# Side-chain replacements in a minibinder against a Nostoc DNA methyltransferase

The target was DNA N-6-adenine-methyltransferase from an unclassified Nostoc, possibly a single domain of it.

Target sequence: MTNAQHTMNSHEHYTPTSIIEMAREVLGDIDLDPCSSETANKIVQAKKYFTKECNGLRLGWCSEDREPLSVWCNPPGSQYIKPSLPMLFWQKLLREINRCNVTHAIFLAYSPDMVRQSRKTTGTSMLAFPVCQPDDRIVFLDGDLRPKTSPPHGNLVVYIPGVIDNTEGFKRVFSQLGYVKV

Starting binder sequence: MEDMFDFLMRVIDIFDENPELFEKFKKFVEENDKEDEEKLLKFAKENGIDVPESVIKGGQIAEVFAFTLYFLEN

The two are predicted to dock like this:
Amino acid sequence: MTNAQHTMNSHEHYTPTSIIEMAREVLGDIDLDPCSSETANKIVQAKKYFTKECNGLRLGWCSEDREPLSVWCNPPGSQYIKPSLPMLFWQKLLREINRCNVTHAIFLAYSPDMVRQSRKTTGTSMLAFPVCQPDDRIVFLDGDLRPKTSPPHGNLVVYIPGVIDNTEGFKRVFSQLGYVKV
Amino acid sequence: MEDMFDFLMRVIDIFDENPELFEKFKKFVEENDKEDEEKLLKFAKENGIDVPESVIKGGQIAEVFAFTLYFLEN
């Protein structure tokens, strides 16, 4: 295993269980995590997950029977590629919503630059959707599922309605995390 | 009209279907500046990869090819 491979994998940010359970309450179940891993899914417990190897950007975000899926998406960081791996997942999510493959979704924007870039890249700002601005920085977990010591600034949780619109549930649940704008 | 996202998916498919071309691309980036838009455009043209005008005008060729390395290496 090379240093480059370690660097790409060792800086992953795993979402704490409490936030995942809030997301599950809003979504009902988490049917798909399109940018996940075996380690991440120990926490997310999505019914289906895609990894880097299968490249979720290339796949339909529906079931084998073409039923639409609820989605939790914590996109991979882009520390090696300027700027836009998270933006590829944002764009894919919007495409899958438009195709009615995604019932509704929660997307994690872990920097203000992601929010700003969303409009620039896709024409559709994350701020066009219900969002929660957490009161405190989210303490993500490292690869051993232990709290990281340097939480990122400017996290935003985005709720994207689709064929299901549970904006009321998102506001109710995520108001315990921070300010919700609908 | 094909945007950067559509082009990226197409290039990934091209490299998946032609591993020899992907190896040629990897060697090209060892020998050249991987952020040189003009050289990457030339590489694409010489190898039958049609680059959309929107990607050329947006200066996004290097970004697309860097994503192919991220997705296809390993």

All structures and outcomes reported here were predicted by computation, and no affinity was measured.

## 1. M9R and A66S

In the starting binder, M9 on helix 1 packed against target L57 and R58, while A66 on helix 5 only grazed target I81. Replacing them with arginine and serine was predicted to diminish binding, so the starting design remained the running best. The variant had no reliable pose. An arginine beside target R58 may have been repelled, although the serine could also have contributed.

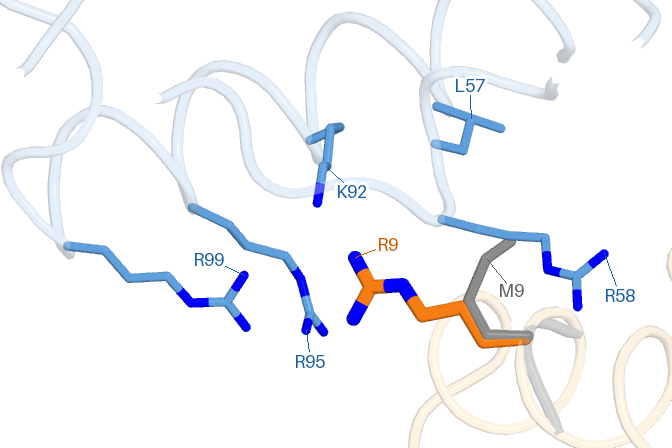
M9R, with the variant laid onto the earlier design's pose, showing the old side chain in gray, the new one in orange and target residues, including L57 and R58, in blue. Here and below, any dashes link polar atoms that lie close in one sampled model; some don't hold up in repeat predictions, and the text doesn't count them.

## 2. D13S and Y70F

Binder D13 formed a salt bridge with target R58. Binder Y70 lay against target M8, K52, I81 and L85 and hydrogen-bonded to the K52 backbone. The predicted effect of D13S with Y70F was negative. No dependable complex emerged, perhaps because the pair removed both a complementary charge and the tyrosine hydroxyl.

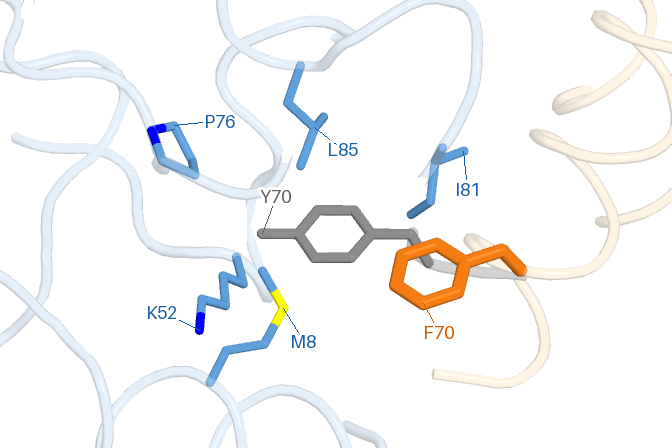
Y70F with target M8, K52, I81 and L85.

## 3. M9F and F67H

This variant put phenylalanine in place of binder M9, next to target L57 and R58, and histidine in place of F67, which covered target S84, L85 and L88. It was predicted to bind worse, and its placement was uncertain. Histidine may have been too polar for the leucines, or phenylalanine too rigid for the methionine's space.

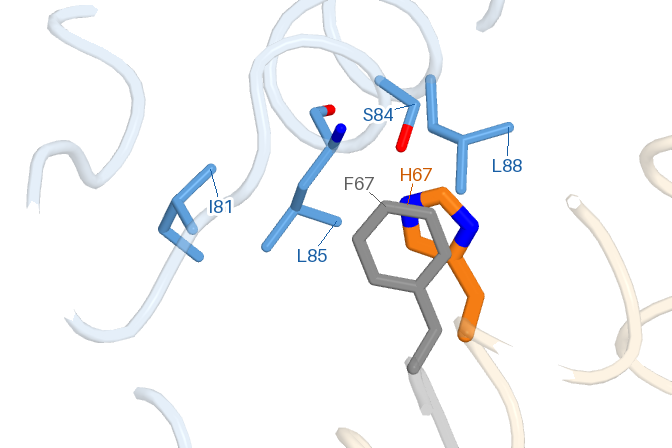
F67H with target I81, S84, L85 and L88.

## 4. E63G and F67M

Both replacements lay in binder helix 5, where E63 hydrogen-bonded to target S84 and F67 rested on S84, L85 and L88. Together they were predicted to boost binding, and the variant became the running best.

G63 made only glancing contact with target I81 and K82. M67 packed against target I81, L85 and L88, and binder M4 gained a contact with target P83. A flexible methionine and the room left by glycine may have eased the fit against the target loop, but neither replacement was tested alone.

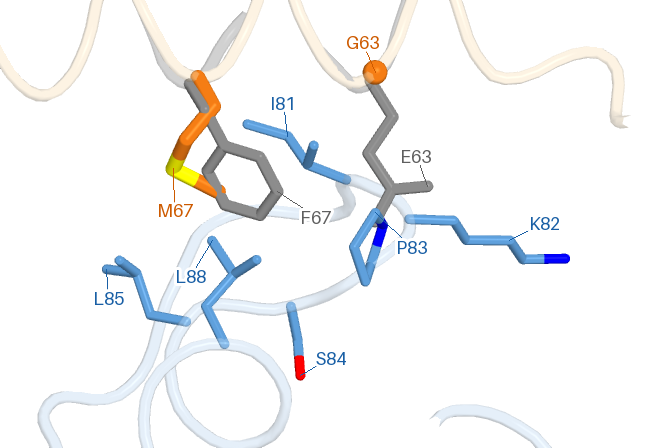
F67M and E63G with target I81, K82, P83, S84, L85 and L88.

## 5. D6E and F71E

In the new running best, D6 paired with target R95, and F71 contacted target N55, L57 and L85. Changing both to glutamate had a strongly negative predicted effect and left the binding mode unresolved. D6E kept its charge, whereas F71E brought a carboxylate to a leucine-lined surface, making it the likelier cause.

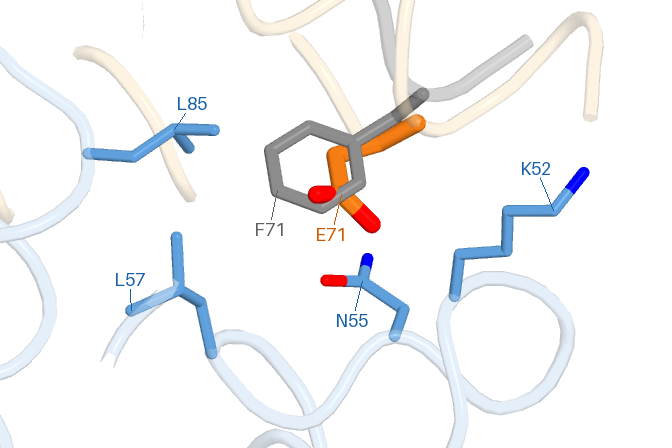
F71E with target K52, N55, L57 and L85.

## 6. M67L and F71G

Binder M67, against target I81, L85 and L88, became leucine, and F71, against target N55, L57 and L85, became glycine. Predicted binding was greatly diminished, and no credible pose was obtained. Glycine would leave the target leucines partly uncovered and could loosen the helix, though the effect of M67L could not be separated.

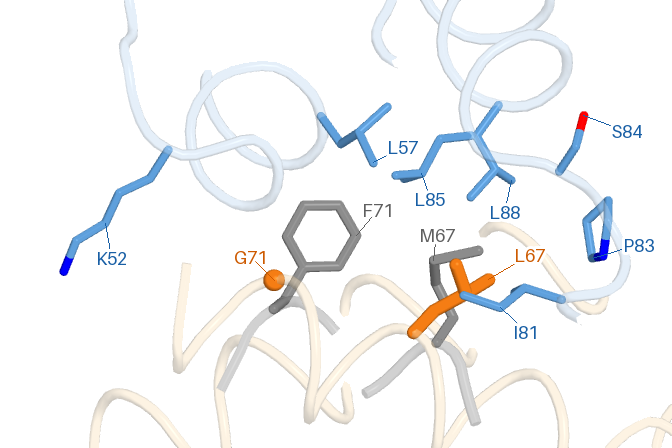
M67L and F71G with target L57, I81, L85 and L88.

## 7. F71E

Here glutamate alone replaced the binder ring that touched target N55, L57 and L85. The variant was predicted to bind much worse and could not be placed with confidence. F71E was thus sufficient for a loss like that of variant 5, leaving the effect of D6E unknown. Burying a charge against leucines probably cost hydration without supplying a good partner.

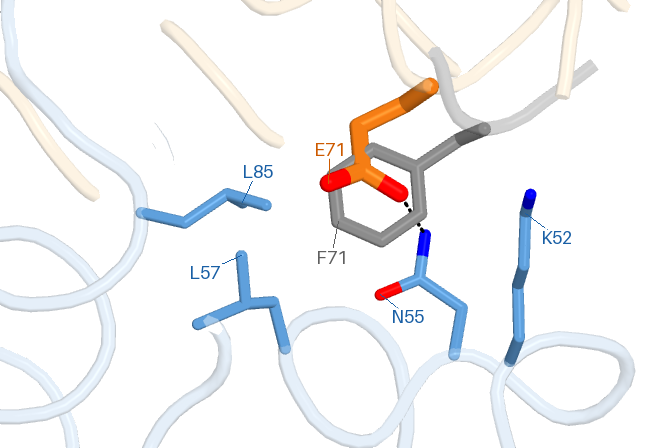
F71E with target K52, N55, L57 and L85.

## 8. F5H and F71T

Binder F5 on helix 1 sat among target L57, L88, Q91, K92 and R95, and F71 met target N55, L57 and L85. Histidine and threonine at these respective positions were predicted to diminish binding sharply. The model settled on no clear arrangement. Both side chains were smaller and more polar than phenylalanine, which probably weakened the nonpolar packing of both helices.

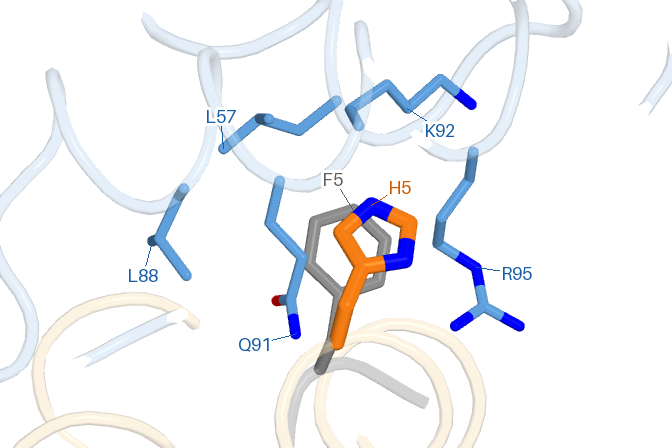
F5H with target L57, L88, Q91, K92 and R95.

## 9. M67Y and F71V

Tyrosine replaced binder M67 over target I81, L85 and L88, and valine replaced F71 beside target N55, L57 and L85. The predicted effect was negative, with no trustworthy pose. Tyrosine may have crowded its site, while valine, though hydrophobic, is short and poorly suited to helices.

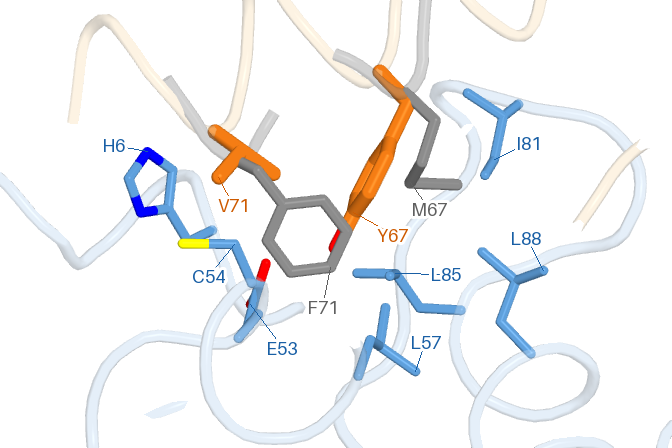
M67Y and F71V with target L57, I81, L85 and L88.

## 10. F5W and G63A

This variant enlarged binder F5, in its site between target L57, L88, Q91, K92 and R95, and added a methyl group at G63, which skimmed target I81 and K82. It was predicted to bind far worse, and its orientation was undetermined. Either position may have lacked room for the extra bulk.

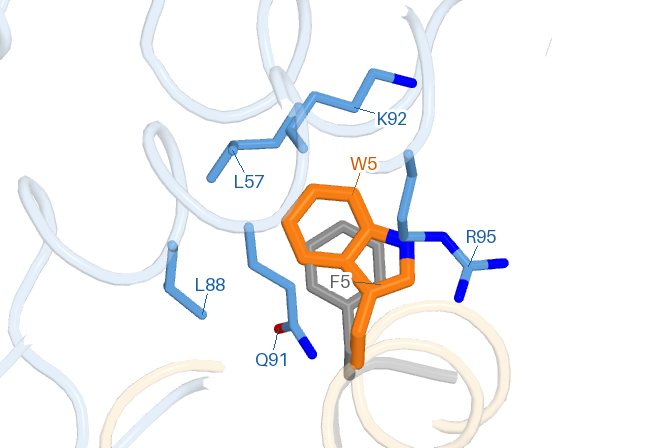
F5W with target L57, L88, Q91, K92 and R95.

## 11. D6K and Y70F

D6K reversed the binder charge paired with target R95. Y70F removed the hydroxyl from a residue that touched target K52 and L85 and hydrogen-bonded to the K52 backbone. The predicted effect was strongly negative, and no well-defined complex resulted. Repulsion between lysine and R95 was a plausible cause, but Y70F, shared with variant 2, may also have mattered.

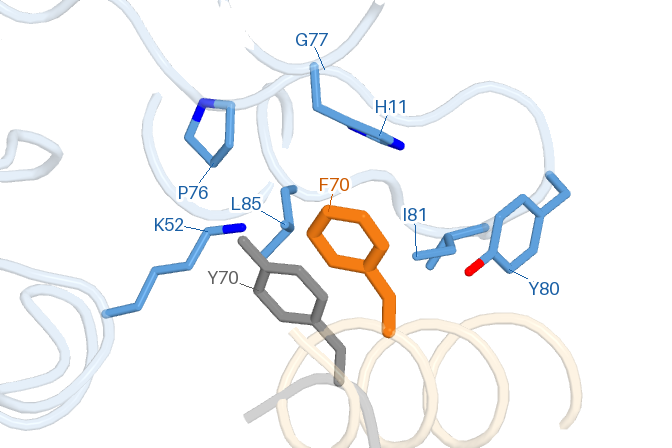
Y70F with target K52, I81 and L85.

## 12. F5E and M9W

Binder F5 contacted target L57, L88, Q91, K92 and R95, and M9 lay one turn along the helix against target L57 and R58. With glutamate and tryptophan in their places, the binder was predicted to bind worse. Its pose was unreliable. Nearby positive charges may not have compensated for the lost ring, and tryptophan may have been too large.

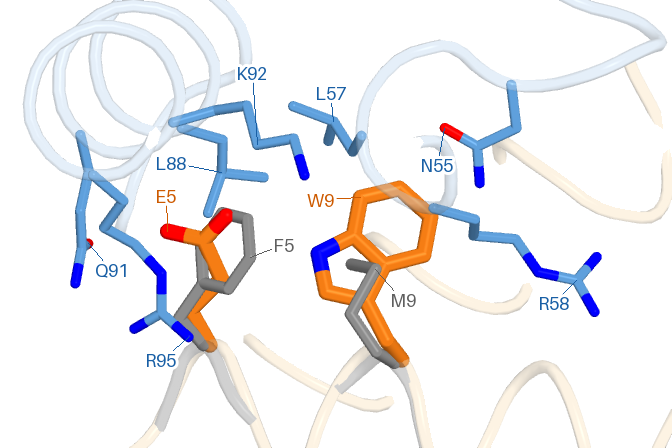
F5E and M9W, laid onto the earlier design's pose, with target L57, R58, L88, K92 and R95.

## 13. F5N and I12L

Asparagine replaced binder F5 in the site around target L88, K92 and R95, and leucine replaced I12, which leaned on target R58. The pair was predicted to diminish binding severely and gave no convincing pose. Exchanging a large nonpolar ring for a small amide was the more drastic change and the likelier explanation.

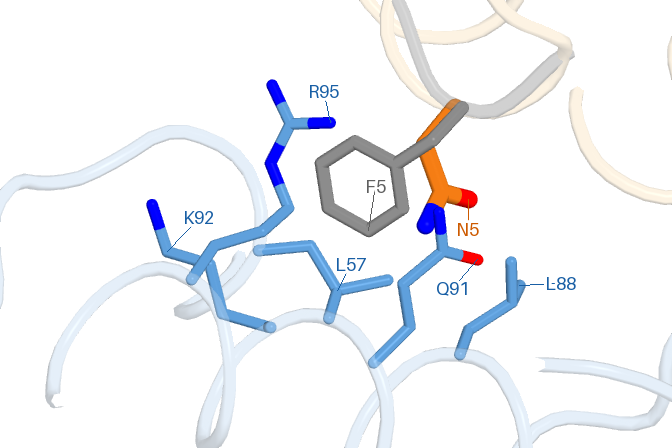
F5N, laid onto the earlier design's pose, with target L57, L88, Q91, K92 and R95.

## 14. M67S

Serine replaced binder M67, which packed against target I81, L85 and L88. This single change had a large negative predicted effect, and the binder's position became uncertain. A short polar side chain presumably could not cover these aliphatic residues.

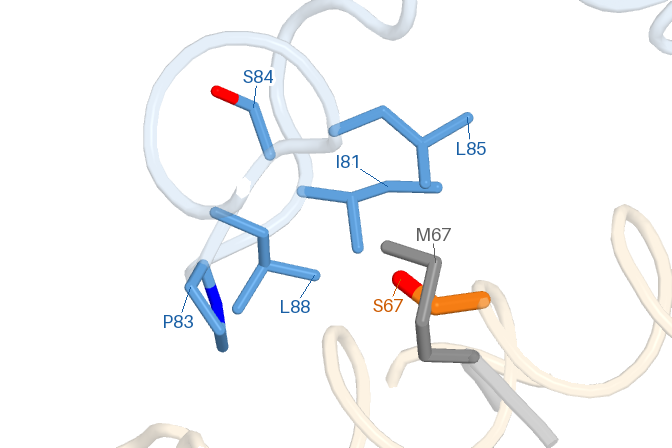
M67S with target I81, L85 and L88.

## 15. D16W

Binder D16 on helix 1 formed a salt bridge with target R58. Tryptophan at this position was predicted to bind much worse. With no reliable pose, the contacts could not show whether the lost charge or the bulky indole was responsible.

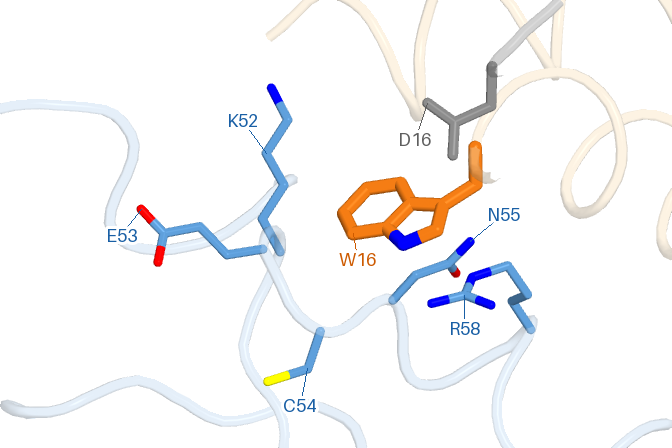
D16W with target N55 and R58.

## 16. I12L and D16L

Leucine replaced both binder I12, which packed against target R58, and D16, which formed a salt bridge with it. The predicted effect was positive, and this variant was carried forward as the running best.

L12 kept the contact with R58, L16 only brushed it, and binder Y70 regained contact with target M8. These small shifts did not clearly explain the gain, though leucine favors helices more than either original residue. The D16 salt bridge was dispensable here, suggesting that bulk had been the problem with D16W.

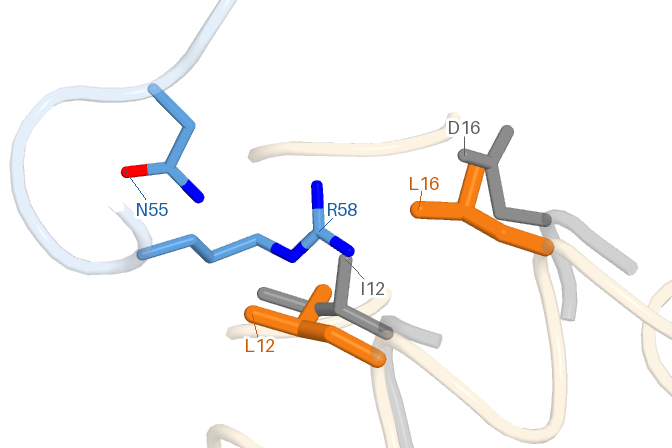
I12L and D16L with target N55 and R58.

## 17. F5L and G63M

Leucine replaced binder F5, which touched target L57, L88, Q91, K92 and R95, and methionine replaced G63, which now grazed target K82 and P83. The variant was predicted to bind far worse.

The pose shifted. L5 retained only target Q91 and R95, and M63 packed against target K82 and P83. Binder L16 gained packing with target R58, and F71 with target E53 and C54, but binder L12, M67 and Y70 lost target R58, L85 and M8, respectively. Leucine probably underfilled its site, and methionine may have displaced helix 5.

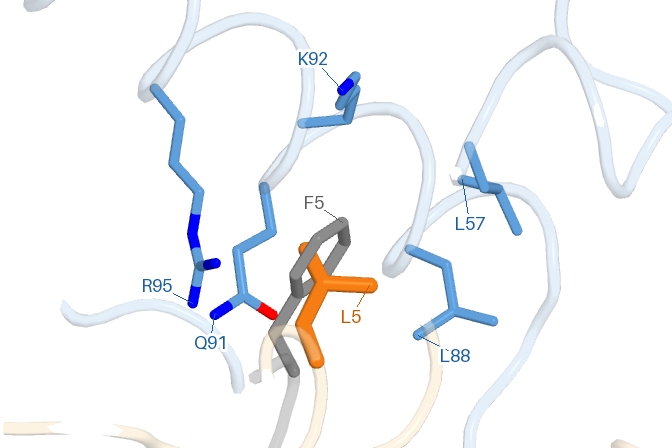
F5L with target L57, L88, Q91, K92 and R95.

## 18. F71L

Leucine replaced binder F71, which lay against target N55, L57 and L85. The replacement was predicted to boost binding greatly and was retained.

In a shifted pose, L71 kept target L57 and L85 and exchanged N55 for E53 and C54. Binder L16 now packed on target R58 and M67 on target S84, while F5 lost target L57 and Y70 lost target K52. Leucine probably let the helix seat better than the ring had, while supplying nonpolar reach that glutamate, glycine, threonine and valine lacked.

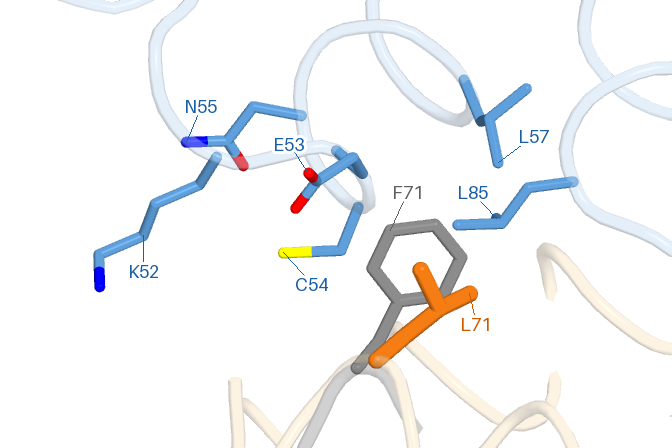
F71L with target E53, C54, N55, L57 and L85.

## What the target wants from a binder

Variant 18 was the overall best, carrying I12L, D16L, E63G, F67M and F71L. It had a confidently modelled interface and was predicted to bind far better than the starting design.

Final binder sequence: MEDMFDFLMRVLDIFLENPELFEKFKKFVEENDKEDEEKLLKFAKENGIDVPESVIKGGQIAGVFAMTLYLLEN

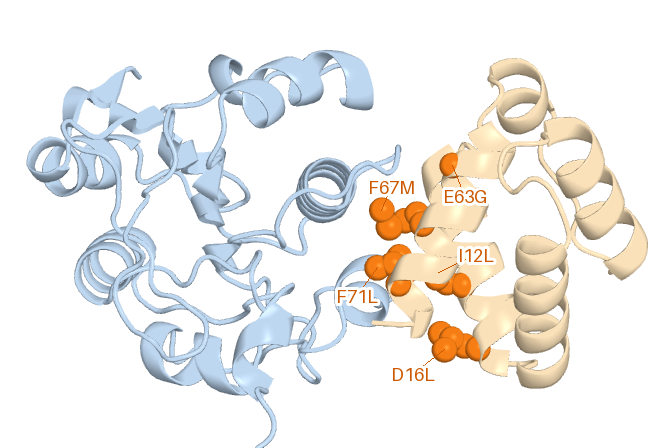
The final complex, with the target in pale blue, the binder in pale orange and the side chains that differ from the start as orange spheres.

The predictions favored well-fitted nonpolar side chains over target L57, I81, L85 and L88. On binder helix 5, this meant methionine at 67 and leucine at 71, flanking Y70, with glycine at 63 near the target loop. Single replacements argued against serine at 67 and glutamate at 71, and for leucine over phenylalanine at 71.

On binder helix 1, they favored F5 against target L88, Q91, K92 and R95, supported by L8 on target L88 and M9 on target L57 and R58. Every variant that altered F5, M9 or Y70 was predicted to bind worse, although each included a second replacement.

The target's arginines were best matched in the models by acidic and aliphatic partners: binder D3 and D6 paired with R95, and D13 paired with R58 while L12 and L16 packed against it. The predictions advised against tryptophan at 16 and, on evidence from paired replacements only, against positive charges facing these arginines, added bulk at 63, and short or polar side chains at 5 and 71.